# Designing a minibinder against a Sulfolobaceae SWIM-type domain

The target is a SWIM-type domain-containing protein from Sulfolobaceae, possibly just one domain of it. Its site spans a helix, the adjoining strands and nearby loops.

Target sequence: MRIVAVTNTKYKYVSVDGKVKVILVNNEGGAIRISGDIASQSRPGMWHHAEIIINNDGWVRFSCSCEAGAHGFLCHHVAELYNVYRKNFKKLLTR

Starting binder, 89 residues: GHLSRKEFFKYLRDPSLFNEIVEEFRRVMRKRRSLDTRHAFYDFMRIAMRILRKRGIPYMSFFLLRLFIRAYDIVMDELEKEIEKEKNQ

Folding the sequences together gives this model.
Amino acid sequence: MRIVAVTNTKYKYVSVDGKVKVILVNNEGGAIRISGDIASQSRPGMWHHAEIIINNDGWVRFSCSCEAGAHGFLCHHVAELYNVYRKNFKKLLTR
Amino acid sequence: GHLSRKEFFKYLRDPSLFNEIVEEFRRVMRKRRSLDTRHAFYDFMRIAMRILRKRGIPYMSFFLLRLFIRAYDIVMDELEKEIEKEKNQ
Repeated sequence: MRIVAVTNTKYKYVSVDGKVKVILVNNEGGAIRISGDIASQSRPGMWHHAEIIINNDGWVRFSCSCEAGAHGFLCHHVAELYNVYRKNFKKLLTR
Repeated sequence: GHLSRKEFFKYLRDPSLFNEIVEEFRRVMRKRRSLDTRHAFYDFMRIAMRILRKRGIPYMSFFLLRLFIRAYDIVMDELEKEIEKEKNQ
């Protein structure tokens, strides 16, 4: 049996090269939900908001407030958020 | 555009697509030797799209994306461990 969400913290700040702030990681209702802010590379001081939903049925969905994300494209900001999730939360929240 | 459940299970039962993406991404990432997420993301997307095109698969569905994220996890975890070992030598 895997350990699922051993803490009650809904927000955690995690810096990956100072560029990612995790707001929420949650495993409820048959899905893992991840949200966070990612620093803009091209506009210092600006942050993009990204979200990822990993459904237990095998779906992955994403969004980001950057220009590529606004057009529905998968962007590196989502990849940055996913990488922080993979390294710091995945083992705690999945089977 | 979504891959149907039947098509998704077809790819799970025949792992050749998954294995090809893992092997090709592994080869590229070992040559690059960088954990930079932006470069790894662009390399991964380039490789995944090239292989899909070669196999006649016209787009990446939500189910297919889930399979590719698994491939990404495998290769990036391996590379991180290899680089960490090199630091300790």

The starting binder sets helix 3 against the target's Leu74 to Asn83 stretch, while helix 4 reaches from the target's Gly58 to Phe62 strand across to Tyr82, Arg86 and Lys90. All structures and binding effects here come from computation, not measurement. Each step modifies the running best, initially the starting design.

## Helices 3 and 4 along the target helix

For the Y42D variant, predicted affinity relative to the running best falls sharply. The binder's Tyr42 only grazes the target's His76, yet with aspartate no reliable pose emerges. So small a contact doesn't explain the loss, and the ring may instead support the binder's own fold.

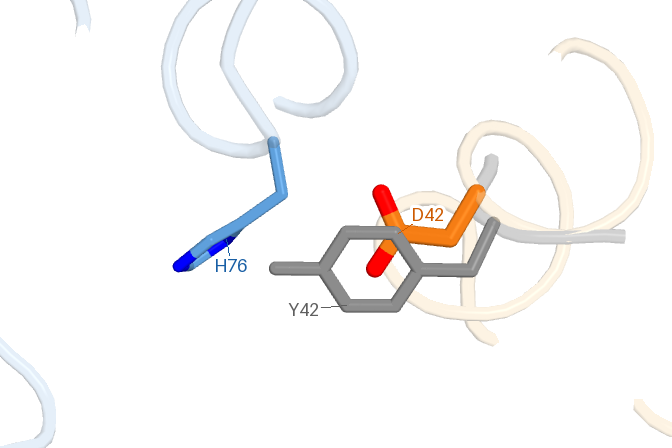
Y42D overlaid on the earlier pose near His76, with the old side chain gray, the new one orange and target residues blue. In every panel, a dashed line is a polar contact in that particular model; some don't hold up in repeat predictions, and the text doesn't count them.

Incorporating F62Y and D73L is expected to reduce affinity greatly. The binder's Phe62 rests on the target's Arg61. Its Asp73 hydrogen-bonds to the target's Tyr82, touches Arg86 and forms a salt bridge with Lys90. Leucine can make neither polar bond, but the variant has no dependable pose, and either substitution could be responsible.

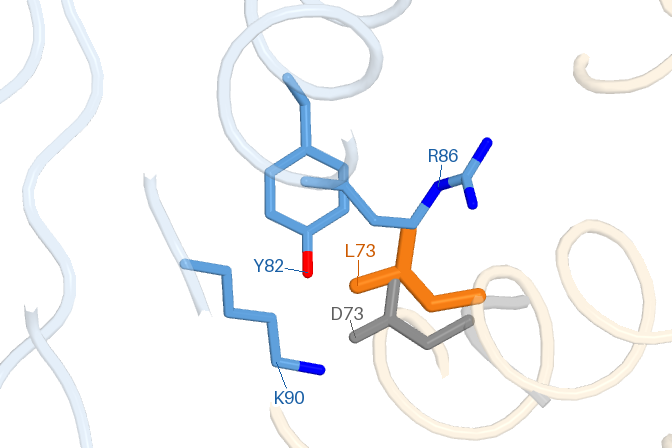
D73L overlaid on the earlier pose near the target's Tyr82, Arg86 and Lys90.

Bearing the Y72K substitution, the binder is predicted to bind much less strongly. Its Tyr72 lies against the target's Tyr82, whereas the lysine variant cannot be placed with confidence. A plausible cause is the added positive charge near the target's Arg86.

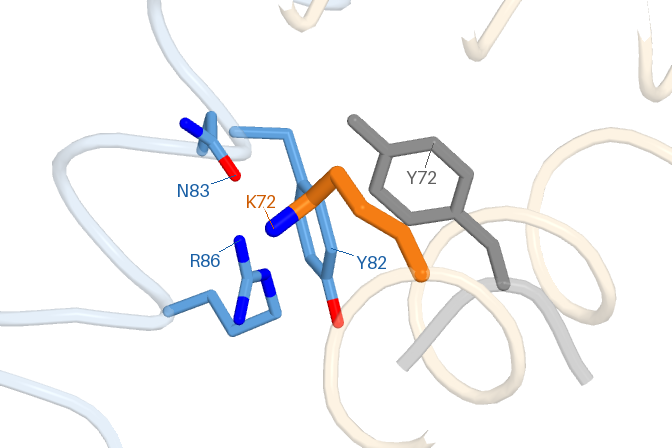
Y72K overlaid on the earlier pose near the target's Tyr82, Asn83 and Arg86.

The modelled affinity conferred by D73N with E80W trails that of the running best by a wide margin. The binder's Glu80 pairs with the target's Arg86 and touches Lys87. Asparagine keeps Asp73's shape, but together these substitutions remove two negative charges facing a basic patch, which may be why no convincing pose remains.

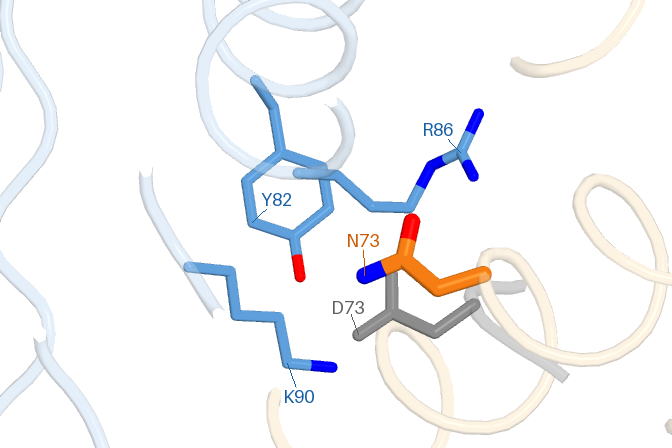
D73N overlaid on the earlier pose near the target's Tyr82, Arg86 and Lys90.

D73I with E80R is likely a major setback, again without a trustworthy pose. The same salt bridges become impossible, and the new arginine could repel the target's Arg86 and Lys87. Neither substitution's share can be separated out.

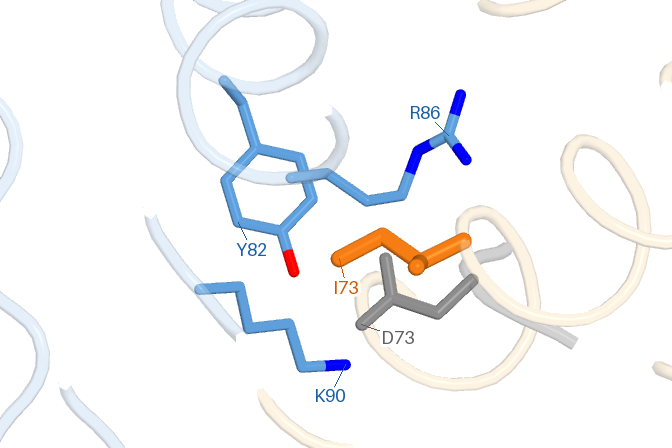
D73I overlaid on the earlier pose near the target's Tyr82, Arg86 and Lys90.

## Helix 1 and the target's strand and loop contacts

For the L12D and R38K variant, computed affinity rises, and both substitutions carry forward. Binder position 12 has no consistent target contact before or after. Lys38, like the arginine, hydrogen-bonds to the target's Gln41 and touches His76.

The differences lie elsewhere. The binder's Phe62 gains packing and a backbone hydrogen bond with the target's Val60, and its Arg66 reaches the target's Trp59, while its Glu80 leaves the target's Lys87. Better seating on the strand may account for the gain, though neither substitution can be credited individually.

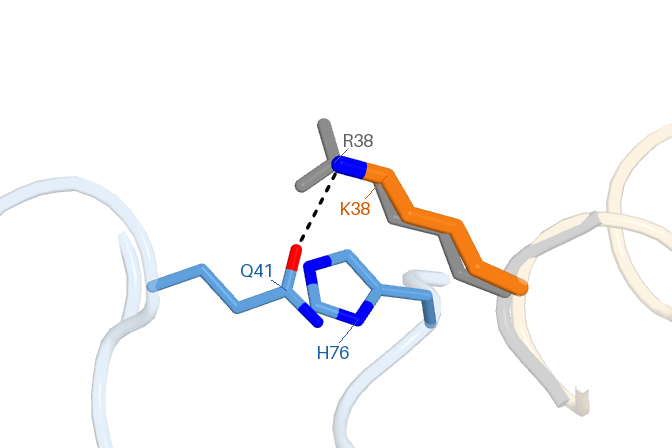
R38K with the target's Gln41 and His76.

Incorporating F8Y and T37Y is predicted to reduce affinity severely. The binder's Phe8 brushes the target's Asp57 and Gly58, and Tyr8 settles against Gly58. Binder Thr37 sits on the target's Ala79, Glu80 and Asn83, hydrogen-bonding to the last, whereas Tyr37 shifts to Asn83 and Lys87 and bonds to Lys87.

The binder's Arg5 gains a salt bridge to the target's Asp57, and its Tyr42 bonds to the target's His76 backbone, but its Phe41 loses the target's Cys75 and His76. Helix 3 may be less well seated, through either substitution.

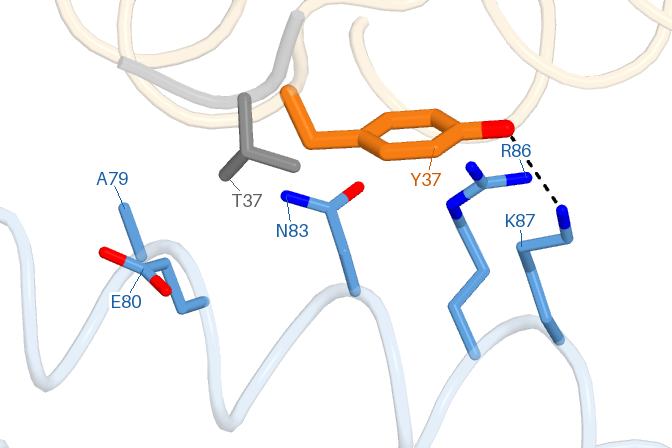
T37Y with the target's Ala79, Glu80, Asn83, Arg86 and Lys87.

Bearing the F63L substitution, the binder is expected to bind far more strongly, making this the running best. Its Phe63 lies on the target's Gly58 and Trp59, while Leu63 makes no lasting target contact. Helix 1 moves in: binder Arg5 and Phe8 pack against the target's Trp59, and Arg5 pairs with its Asp57.

The binder's Phe62 gives up its backbone bond, and its Arg66 loses the target's Ile54 and Trp59. My inference is that the smaller side chain frees room for a better overall arrangement.

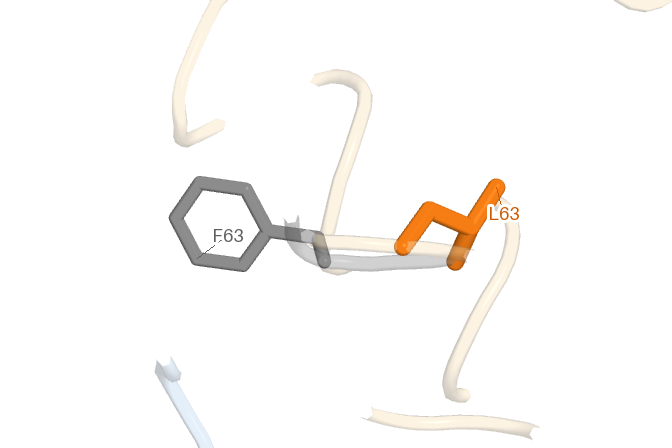
F63L with the old binder overlaid on the new pose and no target residue near enough to draw.

## The basic patch and the Asp57 loop

The predicted affinity conferred by Y72E roughly equals that of the running best, so tyrosine stays. The binder's Tyr72 now contacts the target's Tyr82, Asn83 and Arg86, with a hydrogen bond to Asn83. Glutamate trades all this for a salt bridge to Arg86. Alongside Y72K, tested on an earlier design, this suggests that the ring is replaceable but the sign of the charge matters.

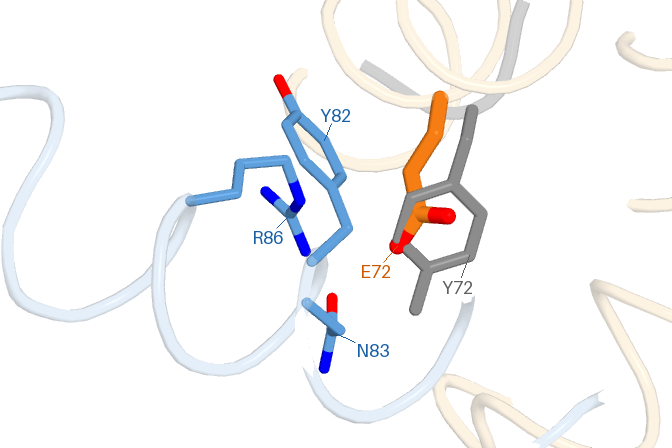
Y72E with the target's Tyr82, Asn83 and Arg86.

F9M with D73K is likely a serious setback, leaving no credible pose. The binder's Phe9 covers the target's Asp57, Gly58 and Trp59. Lysine at binder position 73 puts a positive charge where aspartate bonds to the target's Tyr82 and Lys90, so repulsion is a reasonable suspect.

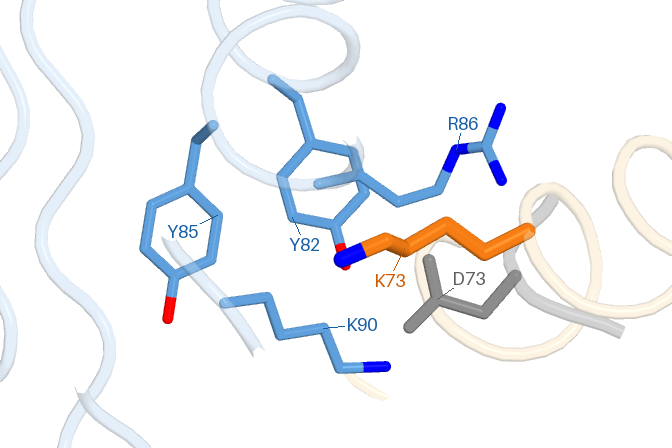
D73K overlaid on the earlier pose near the target's Tyr82, Tyr85, Arg86 and Lys90.

For the F9M variant alone, modelled affinity stays about level, and Phe9 is kept. Methionine loses the target's Gly58 but still touches Asp57 and Trp59, so a flexible hydrophobic side chain seems sufficient. That points to D73K as the cause of the previous step's loss.

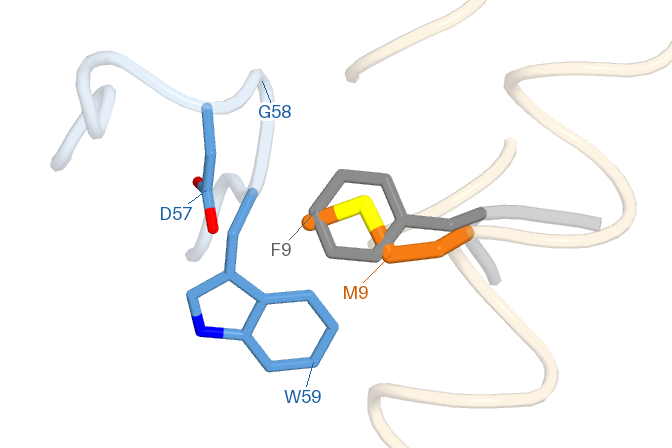
F9M with the target's Asp57, Gly58 and Trp59.

## Around His76, Trp59 and Ala79

Incorporating K38S is not expected to alter affinity appreciably, and Lys38 remains. Serine gives up lysine's packing on the target's Gln41 and His76 but hydrogen-bonds to both, and to the target's Glu80. The extra polar bonds apparently offset the lost bulk.

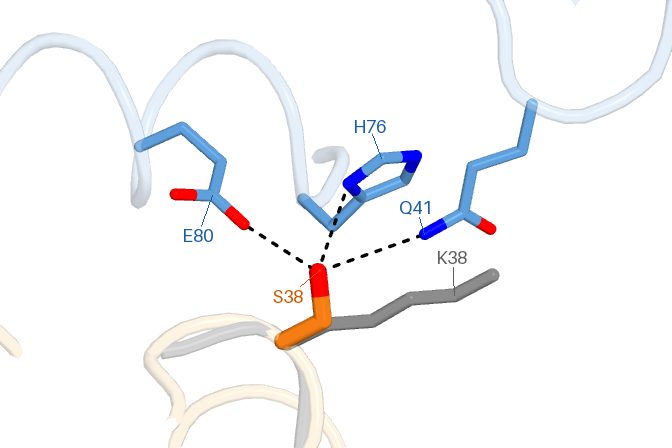
K38S with the target's Gln41, His76 and Glu80.

Bearing the R5E substitution, the binder is predicted to bind with essentially unchanged strength, so Arg5 stays. The salt bridge to the target's Asp57 becomes a close approach of like charges, and binder Phe9 loses the target's Gly58. Both side chains pack on the target's Trp59, which may matter more than charge here.

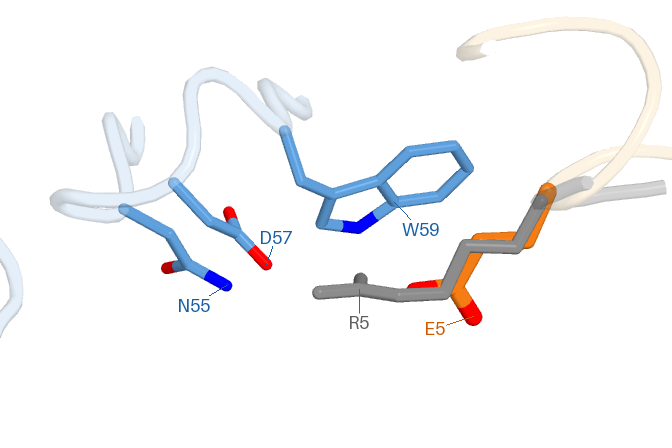
R5E with the target's Asn55, Asp57 and Trp59.

The computed affinity conferred by T37W about matches that of the running best, and Thr37 is retained. Tryptophan loses the hydrogen bond to the target's Asn83 but keeps threonine's packing partners and adds His76. Binder Leu65 gains the target's Ile52, and binder Asp73 pairs with Arg86, while binder Phe8 and Lys38 lose packing. These exchanges seem to cancel, so size alone is a poor explanation for the F8Y and T37Y result.

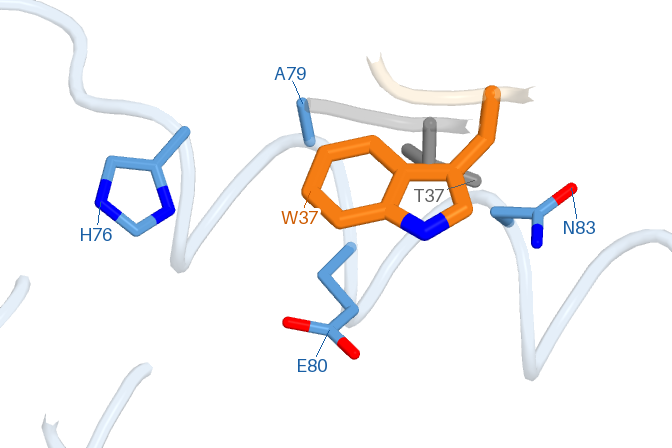
T37W with the target's His76, Ala79, Glu80 and Asn83.

Y59R with F68M is likely a wash, and neither carries forward. At binder loop position 59, arginine still lies on the target's Phe73 but lacks tyrosine's hydrogen bond to the Leu74 backbone. Binder Met68 touches the target's Ala79 just as phenylalanine does. Binder Thr37, Tyr42 and Phe62 each lose some packing, evidently at little net cost.

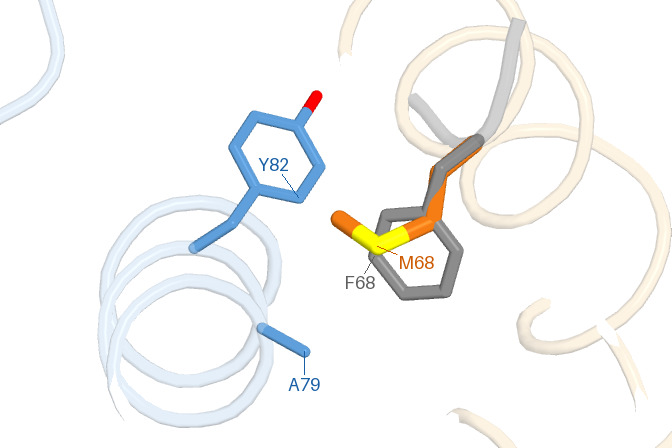
F68M with the target's Ala79 and Tyr82.

For the F41L variant, predicted affinity holds roughly level, so Phe41 stays. Leucine covers the same target residues, Leu74, Cys75, His76 and Ala79, although binder Tyr42 slips off His76. This patch appears to accept hydrophobic packing without an aromatic ring.

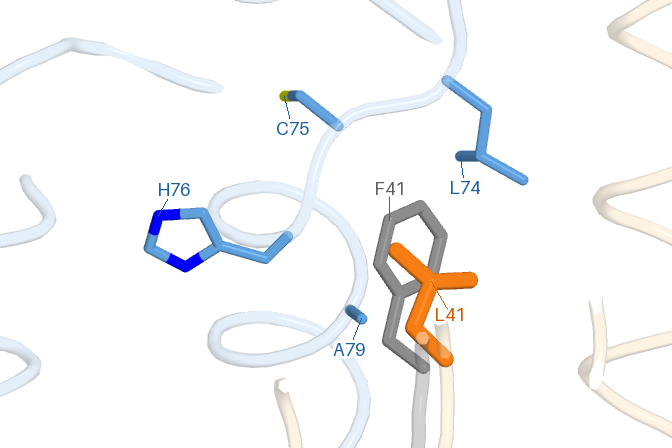
F41L with the target's Leu74, Cys75, His76 and Ala79.

## The whole interface

The best design overall carries L12D, R38K and F63L. Its modelled interface is confident, and it is predicted to bind far better than the start.

Final sequence: GHLSRKEFFKYDRDPSLFNEIVEEFRRVMRKRRSLDTKHAFYDFMRIAMRILRKRGIPYMSFLLLRLFIRAYDIVMDELEKEIEKEKNQ

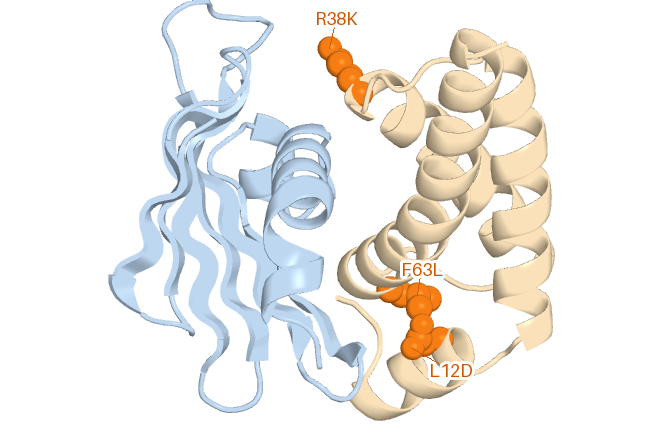
The final complex, with the target pale blue, the binder pale orange and side chains that differ from the start as orange spheres.

The predictions favor hydrophobic cover on two target patches. Binder Phe8, Phe9, Phe62 and Leu65 line the strand from Gly58 to Phe62, with leucine preferred over phenylalanine at binder position 63. Binder Phe41 covers the patch from Leu74 to Ala79. Methionine serves about equally well at position 9, as does leucine at 41, and binder positions 5, 37 and 38 each tolerate a very different side chain.

Against the target's Tyr82, Arg86 and Lys90, the predictions favor acidic partners, namely binder Asp73, Asp77 and Glu80, with tyrosine or glutamate at 72. Every variant lacking Asp73 fares badly, although each has a second substitution. Avoid lysine at binder positions 72 and 73, aspartate at 42, and the pairing of F8Y with T37Y.